# A nanobody against the RNA polymerase subunit RPABC3

A loop-borne tryptophan is the most distinctive residue of this site on RPABC3, a subunit shared by eukaryotic RNA polymerases I, II and III. Every effect on binding described here came from a computed assessment of the interface rather than an experiment, and the structures were likewise models.

Target sequence: MAGVLFEDIFNVKDMDPEGKKFDRVSRLHCESESFKMDLILDINSWLYPMELGDKFRLVLATTLREDGCPDSGEYNPMEHEGTRADSFEYVMYGKIYRIEGDEAHNEASRLSAYVSFGGLLMRLQGDANNLHGFEVDQHMYLLMKRLAF

Starting nanobody sequence: QVQLVESGGGLVQAGDSLRLACAASGITSSRQAFGWFRQAPGKEREYIARIIGSSSRTYYADSVKGRYTISRDNAKNTAYLQMNSLKPEDTANYYCAAFVMRFHHPEPPIQDYWGQGTQVTVSS

The two are predicted to dock like this:
């Protein structure tokens, strides 16, 4: 889809395994259903709490415009109606700050991408083919919607 | 500009009920969350309850679970806290908060807005 870097459904397998450092932040450890991706994701738990066993749709996109054209990297829910974000419950905007080979010794084609959303961190790890289009310093939106089953 | 105004506080006796309201302006999206917090004299602010705009899920601190109910009325853009079976230890200044997905890169992705508080006093 235009402007979409990655999309899958994830399952929350663990939360805050090292304890919470901030009351408003939860660190989720998730596994994807389709592409065998591992995800570590910080979320604002005061706005969008998640629970063990929750499933959610995740979309990583370069723009909120459904036509894929660039936008400004701003989000105001009163000004951004009629965008990709309309179908989602939680939106963050951030930047890829590191891409590296997975430390798995025998999987040369696995990559880890690290993203910061204003200080909330994400690591998305898996087959390099699923991370095509990811580049250091690239900006992206993270979009989440909890699934009701 | 976002504004939150709490109301409904007052003096009541133990066992009584109160309903607090938080009227919000400048927030009309279903993606915001409303929360209630309280602060007793000499103590740090304590989380009480949240209602998540996108799913209507509700969450409660253990200290109030079963006694308090958070709800919202989207037409009035107002969150409510129904407080039942009040105890003297519930005496505090009660604050409404809103957490909004609104950002301008490189700012953090969530902005917090707080009301000025409404006092609840529960006598024995």
């Amino acid at each position: 889809m235009a402007g979409v870097l990655f999309e899958d459904i994830f399952n929350v397998k663990d939360m805050d395994p090292e304890g919470k450092k901030f009351d408003r932040v939860s660190r989720l450890h998730c596994e994807s259903e389709s592409f065998k991706m591992d995800l570590i994701l910080d979320i604002n738990s005061w706005l969008y709490p998640m629970e063990l066993g929750d499933k959610f749709r995740l979309v990583l996109a370069t723009t909120l415009r459904e036509d894929g054209c660039p936008d400004s990297g701003e989000y105001n829910p009163m000004e951004h109606e009629g965008t990709r974000a309309d179908s989602f419950e939680y939106v963050m905007y951030g930047k890829i700050y590191r891409i590296e080979g997975d430390e798995a010794h025998n999987e040369a084609s696995r990559l880890s991408a690290y993203v910061s959303f204003g200080g909330l961190l994400m690591r998305l790890q898996g087959d390099a083919n699923n991370l095509h289009g990811f580049e250091v310093d690239q900006h992206m939106y993270l979009l989440m919607k909890r699934l009701a089953f | 500009q976002v504004q939150l105004v709490e109301s409904g506080g007052g003096l009541v006796q133990a066992g009584d009920s109160l309903r607090l309201a938080c009227a919000a302006s400048g927030i009309t999206s279903s993606r915001q969350a409303f929360g209630w917090f309280r602060q007793a004299p000499g103590k740090e602010r304590e989380y009480i309850a949240r209602i998540i705009g996108s799913s209507s899920r509700t969450y409660y601190a253990d200290s109030v679970k079963g006694r308090y109910t958070i709800s919202r009325d989207n037409a009035k853009n107002t969150a409510y806290l129904q407080m039942n079976s009040l105890k003297p230890e519930d005496t505090a200044n009660y604050y409404c908060a809103a957490f909004v997905m609104r950002f301008h890169h490189p700012e953090p992705p969530i902005q917090d807005y707080w009301g000025q508080g409404t006092q609840v006093t529960v006598s024995s």

Numbering runs sequentially along each chain and follows no antibody scheme. In the starting model, the tryptophan, target Trp46, lay against binder Phe37, Arg50 and Phe99. The nanobody's CDR2 covered target Pro49, while CDR3 reached across target Leu47 to the strand carrying Val91 and Tyr93. Each mutant was built on the running best and compared with it.

## CDR3 over the hydrophobic patch

The first mutant changed binder Phe99 to Gln and Met101 to Leu, and it ranked far worse. Phe99 had rested on target Trp46 and Leu47, while Met101 had touched target Leu47, Tyr75 and the stretch from Glu89 to Val91. Both substitutions reshaped a largely nonpolar contact, but the mutant had no reliable pose, and their effects could not be separated.

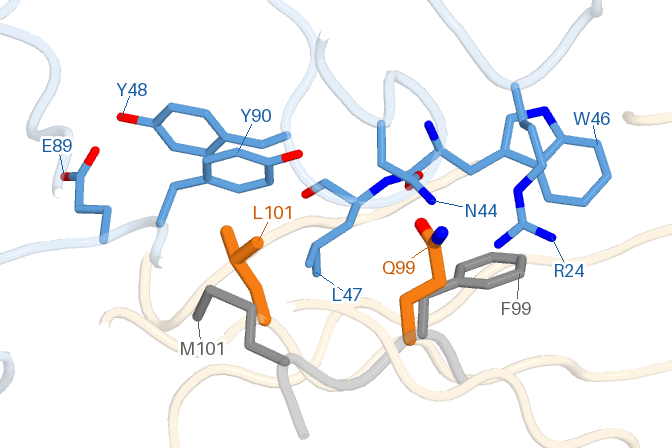
Binder Phe99 to Gln and Met101 to Leu near target Trp46, Leu47 and Tyr90, with old side chains gray, new ones orange and target residues blue. The close-ups each come from a single predicted structure, whose polar contacts are dashed; a bond that most other predictions lack is treated as absent in the text.

Changing binder Phe103 to Val had a negative predicted effect. The ring had spread over target Gly73 to Tyr75, Val91 to Tyr93, and Tyr141, and its backbone had hydrogen-bonded to that of Tyr75. The mutant could not be placed with confidence. In this arrangement of CDR3, valine was probably too small to cover the same surface.

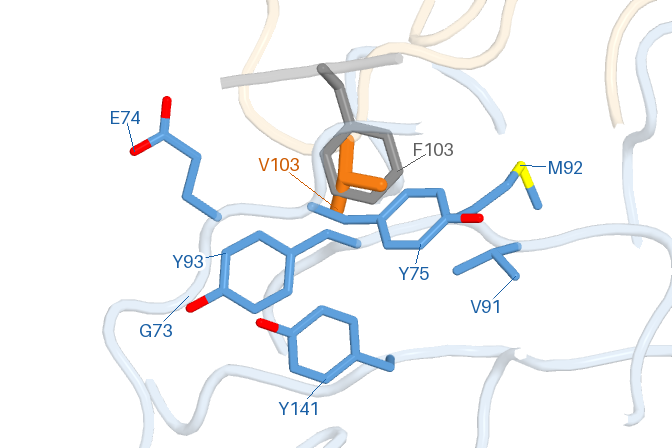
Binder Phe103 to Val, with target Tyr75, Val91, Tyr93 and Tyr141.

## CDR2 beside target Glu89

With binder Ser54 changed to Glu, the design ranked worse. Serine had sat against target Glu89, whereas glutamate found no lasting partner, perhaps because the two acids repelled each other. Binder Tyr59 gained a hydrogen bond to target Arg146, but binder Arg57 lost its salt bridge to target Asp54, and binder Met101 left target Tyr75 and Glu89.

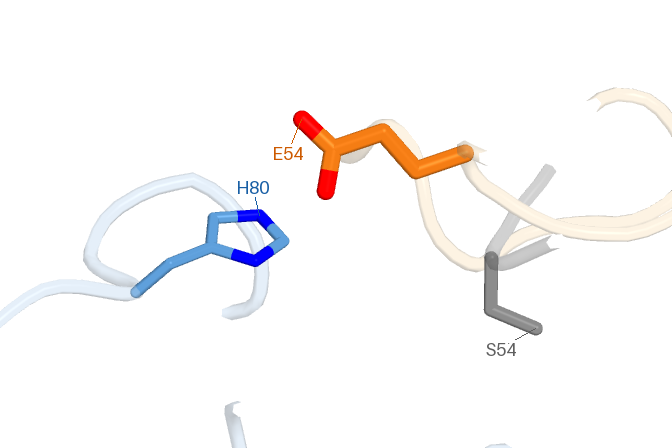
Binder Ser54 to Glu, with target His80.

Binder Ser54 to Lys ranked far worse. Lysine might have been expected to pair with target Glu89, yet no dependable pose emerged. Since both charges had fared badly, the likelier inference was that a long, charged side chain did not fit here.

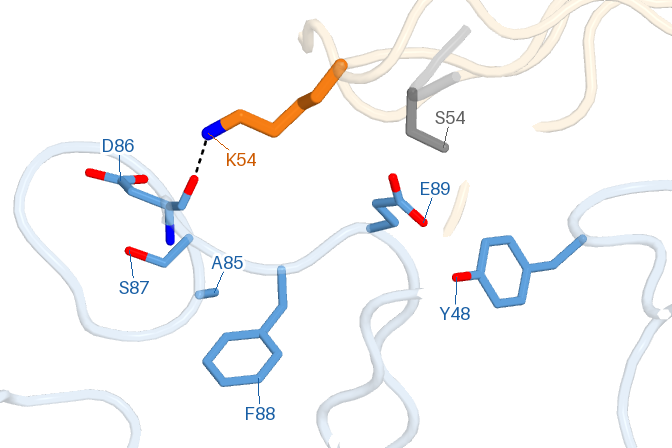
Binder Ser54 to Lys, with target Asp86, Phe88 and Glu89.

## The tryptophan loop and the flanks of CDR3

The next mutant combined binder Ala33 to Val with Pro108 to Val, and the predicted effect was positive. Val33 kept alanine's contact with target Leu47 while offering more nonpolar surface. Val108 reached target Tyr75, where proline had had no consistent partner.

Around target Trp46, binder Tyr47 gained a contact and binder Arg50 a hydrogen bond to the backbone, although binder Phe99 lost touch with it. Improved packing at either valine could have explained the gain, and both were carried forward.

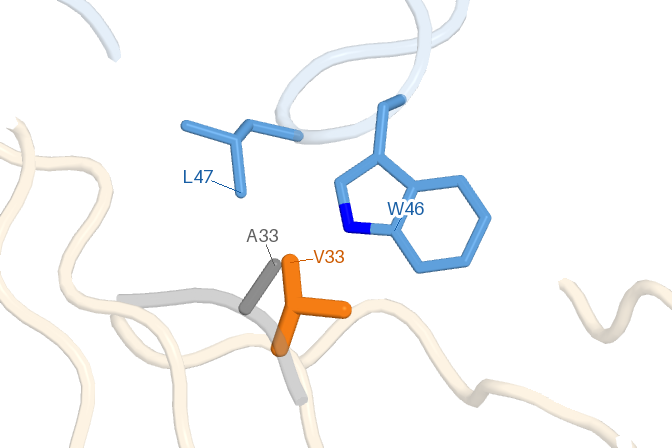
Binder Ala33 to Val, with target Trp46 and Leu47.

Substituting binder Tyr59 to Gln and His105 to Val left the design ranking far worse. Tyr59 had lain on target Pro49 and hydrogen-bonded to Glu51. His105 had touched target Tyr93 and bonded to the backbone of Gly73. The mutant's placement was uncertain, and the loss of either ring might have been responsible.

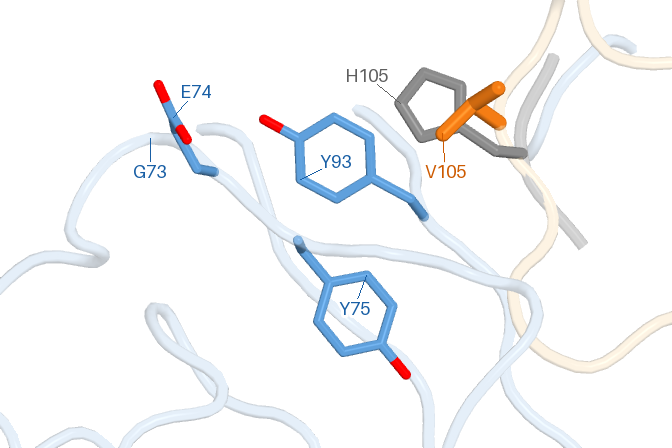
Binder His105 to Val, with target Gly73, Glu74, Tyr75 and Tyr93.

For binder Arg50 to Glu together with Phe103 to Leu, the predicted effect was strongly negative. Arg50 had lain along target Trp46 and hydrogen-bonded to the backbone of Ser45 and Trp46. Glutamate cannot donate such bonds, and leucine offered less surface than the ring that had met target Tyr75, Val91, Tyr93 and Tyr141. No trustworthy pose was found, and neither substitution could be singled out.

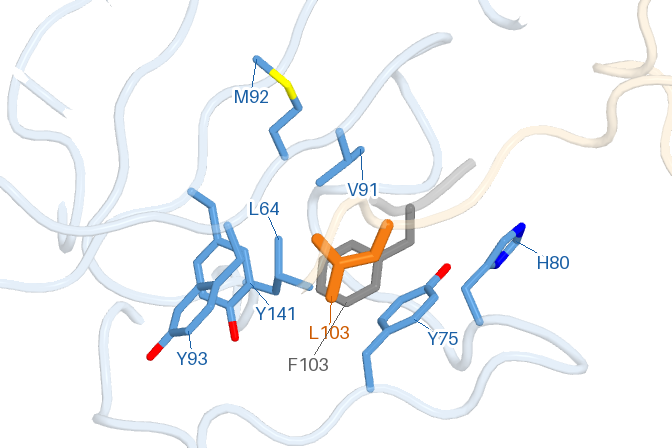
Binder Phe103 to Leu, with target Tyr75, Val91, Tyr93 and Tyr141.

Binder Pro106 to Ser ranked worse. Proline had touched target Gly118, and serine formed a backbone-to-backbone hydrogen bond with it. CDR1 also picked up contacts with target Met78 and Tyr75. However, binder Arg31 lost its hydrogen bond to the backbone of target Asp86, binder Tyr59 lost its bond to target Glu51, and binder Phe99 left target Leu47. The new contacts apparently did not make up for these losses.

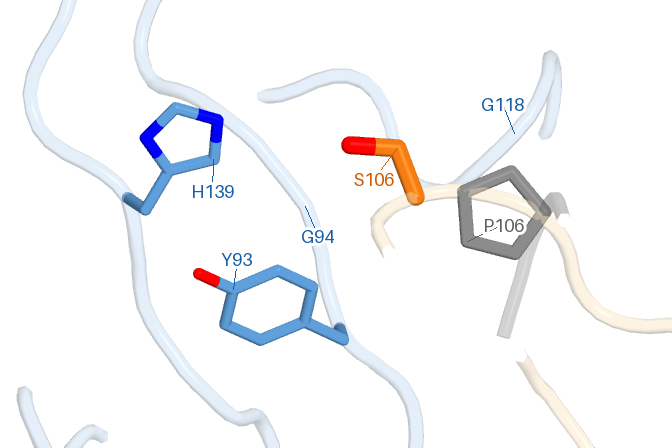
Binder Pro106 to Ser, with target Tyr93, Gly118 and His139.

Pairing binder Ser54 to Ala with Tyr59 to Thr gave a mutant that ranked far worse and could not be positioned reliably. Alanine removed the hydroxyl beside target Glu89, while threonine was probably too short to span target Pro49 and Glu51 as tyrosine had. Both replacements of Tyr59 had fared badly, though each had come with another substitution.

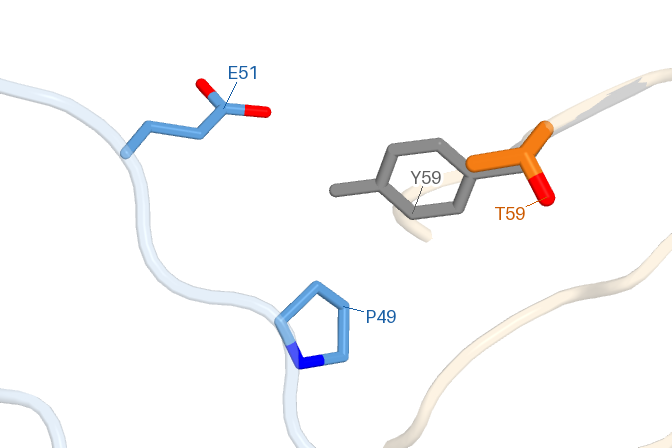
Binder Tyr59 to Thr, laid onto the earlier pose, with target Pro49 and Glu51.

## CDR3 toward target Asp71 and Tyr93

Binder Phe99 to Thr, made along with Pro106 to Arg, ranked better. Phe99 had been touching only target Leu47, whereas Thr99 both contacted Trp46 and hydrogen-bonded to it. A small polar side chain can suit tryptophan, whose ring carries a hydrogen-bond donor. In place of proline's contact with target Gly118, the long Arg106 lay on Tyr93 and bonded to the backbone of Asp71.

The pose shifted, bringing binder Met101 onto target Val91 and binder Val108 onto target Val91 and Met92, while binder Phe103 left target Tyr75 and Tyr93. The credit could not be divided, and both substitutions entered the running best.

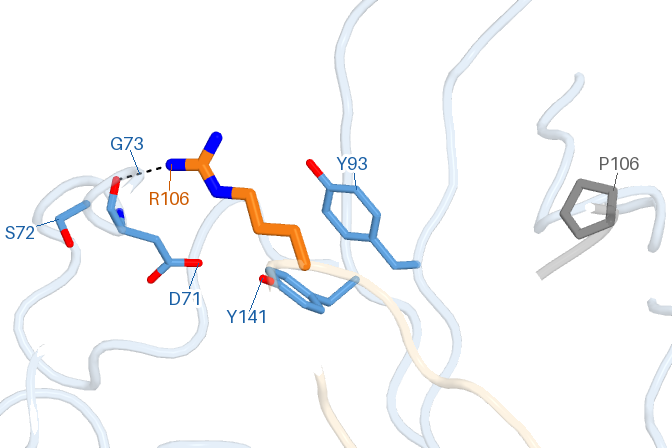
Binder Pro106 to Arg, with target Asp71, Gly73, Tyr93 and Tyr141.

When binder Arg57 was changed to Lys and Arg106 to Gly, the predicted effect was strongly negative. Arg57 had formed salt bridges with target Glu51 and Asp54, despite lying close to the like-charged Arg146. Lysine, with its narrower charged tip, held only Glu51. Gly106 lost the bond to target Asp71 and merely grazed Tyr93. The pose moved, and binder Val108 came away from target Val91 and Met92. Either arginine might have mattered.

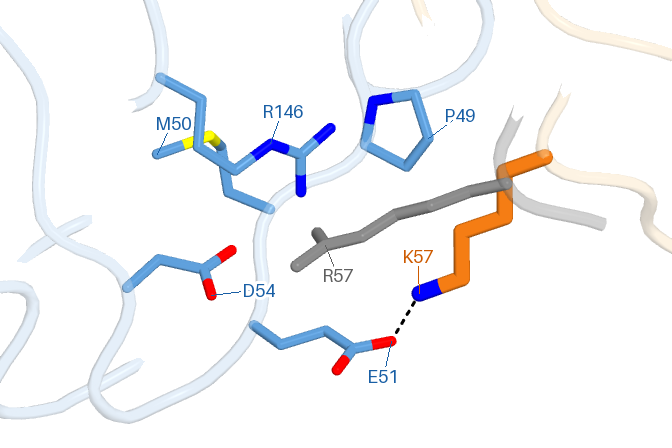
Binder Arg57 to Lys, with target Glu51, Asp54 and Arg146.

The mutant carrying binder His105 to Tyr and Arg106 to Asn ranked far worse. Tyr105 met target Gly73, Tyr93 and His139, where histidine had by then had no stable contact. Asn106, however, only brushed target Tyr93, Gly118 and His139, and made no bond to Asp71. The pose shifted again, and binder Val108 lost target Val91. Together with the glycine mutant, this suggested that arginine's reach helped to hold the loop, though neither isolated it.

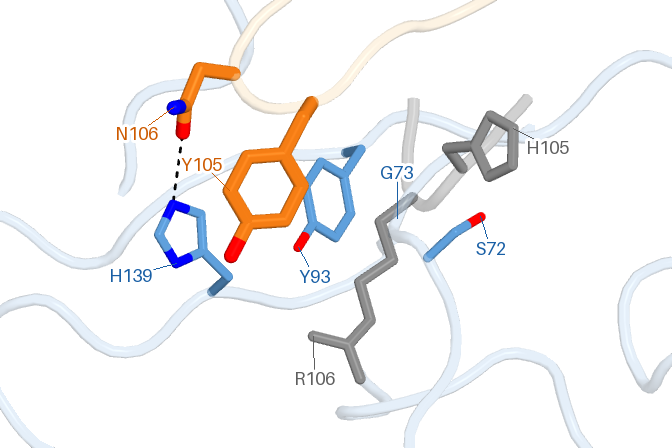
Binder His105 to Tyr and Arg106 to Asn, with target Gly73, Tyr93 and His139.

## The surface from target Pro49 to Val91

Binder Met101 to Leu, on its own, had a positive predicted effect and was kept. Leucine retained methionine's contacts with target Leu47 and Tyr90 but gave up Val91. Binder Val33 also reached target Trp46, and binder His105 touched target Glu74. The branched, less flexible side chain may have fitted this nonpolar spot more snugly. Its earlier poor showing could therefore have reflected the accompanying Gln99 or the different background.

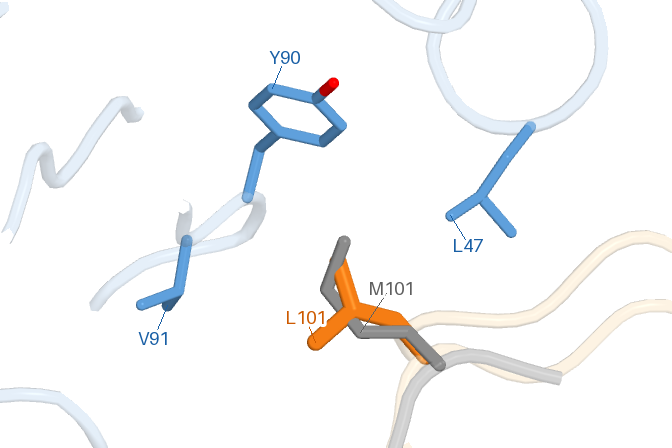
Binder Met101 to Leu, with target Leu47, Tyr90 and Val91.

Changing binder Thr99 to Val and His105 to Val produced a design that ranked far worse, with no convincing pose. Valine resembles threonine in shape but cannot hydrogen-bond to target Trp46. The other substitution removed the ring that had lain on target Gly73 and Glu74. Because Val105 had appeared in another poorly ranked pair, the missing hydroxyl could not be assumed to be the cause.

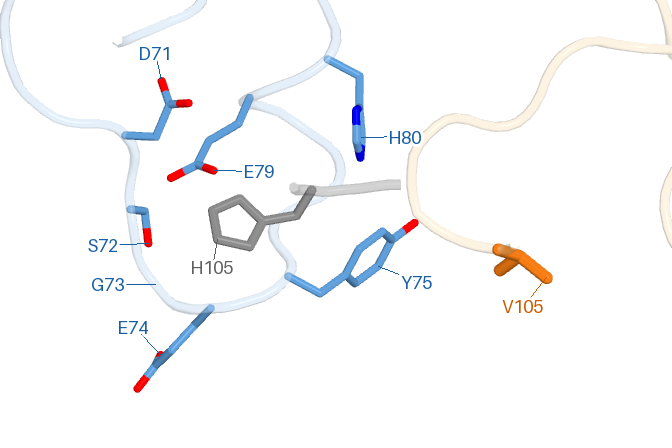
Binder His105 to Val, laid onto the earlier pose, with target Asp71, Gly73 and Glu74.

Binder Phe103 to Val, in this background, ranked better and joined the running best. The phenylalanine had been left touching only target His80, whereas valine settled on Val91. Binder Arg106 traded its bond to target Asp71 for one from its own backbone to target Tyr141, and binder Ile110 left target Leu47. The same substitution had ranked worse in the starting design. Presumably, once the ring had left its broad contact, a compact side chain became the better fit.

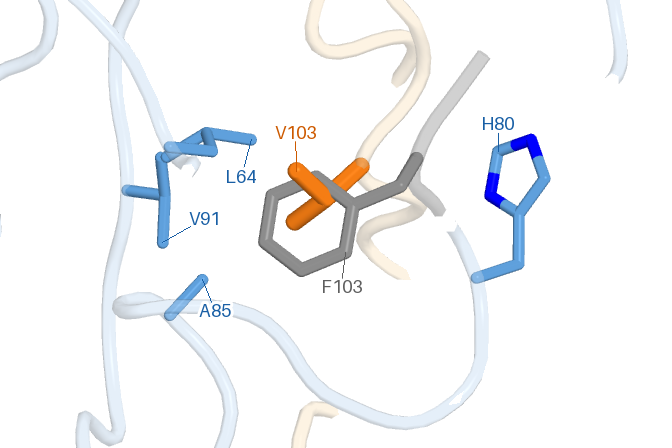
Binder Phe103 to Val, with target His80 and Val91.

For binder Ile52 to Phe combined with Arg57 to Tyr, the predicted effect was strongly negative. Ile52 had rested on target Pro49, where a ring may have been too bulky, and tyrosine could not reproduce arginine's salt bridges to target Glu51 and Asp54. Without a reliable pose, both explanations remained open.

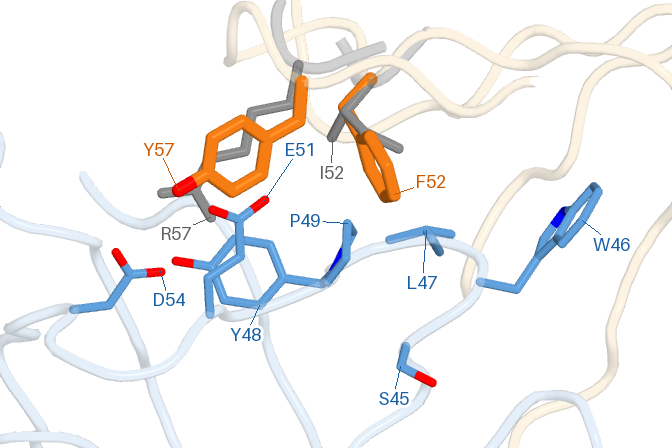
Binder Ile52 to Phe and Arg57 to Tyr, laid onto the earlier pose, with target Pro49, Glu51 and Asp54.

## The interface as a whole

The best design overall carried Ala33 to Val, Phe99 to Thr, Met101 to Leu, Phe103 to Val, Pro106 to Arg and Pro108 to Val. It ranked far better than the start, and its interface was modelled with confidence.

Final nanobody sequence: QVQLVESGGGLVQAGDSLRLACAASGITSSRQVFGWFRQAPGKEREYIARIIGSSSRTYYADSVKGRYTISRDNAKNTAYLQMNSLKPEDTANYYCAATVLRVHHREVPIQDYWGQGTQVTVSS

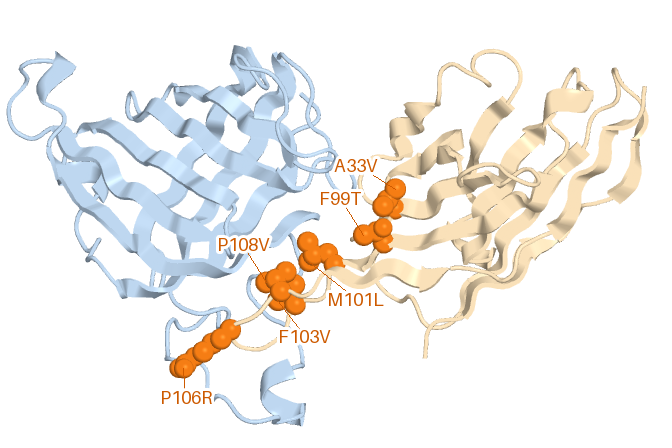
The final complex, with the target pale blue, the binder pale orange and side chains that differ from the start as orange spheres.

The predictions favored enclosing target Trp46 with nonpolar and aromatic side chains at binder positions 33, 37 and 47, supported by hydrogen bonds from binder Arg50 and Thr99. Over target Leu47, Tyr90, Val91 and Met92, they favored compact aliphatic residues, namely binder Leu101, Val103 and Val108. The first two helped individually, but only in the shifted pose.

Around this core, the favored design had binder Arg106 on target Tyr93, binder His105 by target Gly73, binder Ile52 and Tyr59 on target Pro49, and binder Arg57 paired with target Glu51 and Asp54. Binder Arg31 and Asp112 supplied polar contacts that were never varied.

The clearest things to avoid were a long, charged residue at binder position 54 and serine at 106. Replacing binder Arg50, Ile52, Arg57, Tyr59 or His105, or shortening Arg106, was also disfavored, although that evidence came only from paired substitutions.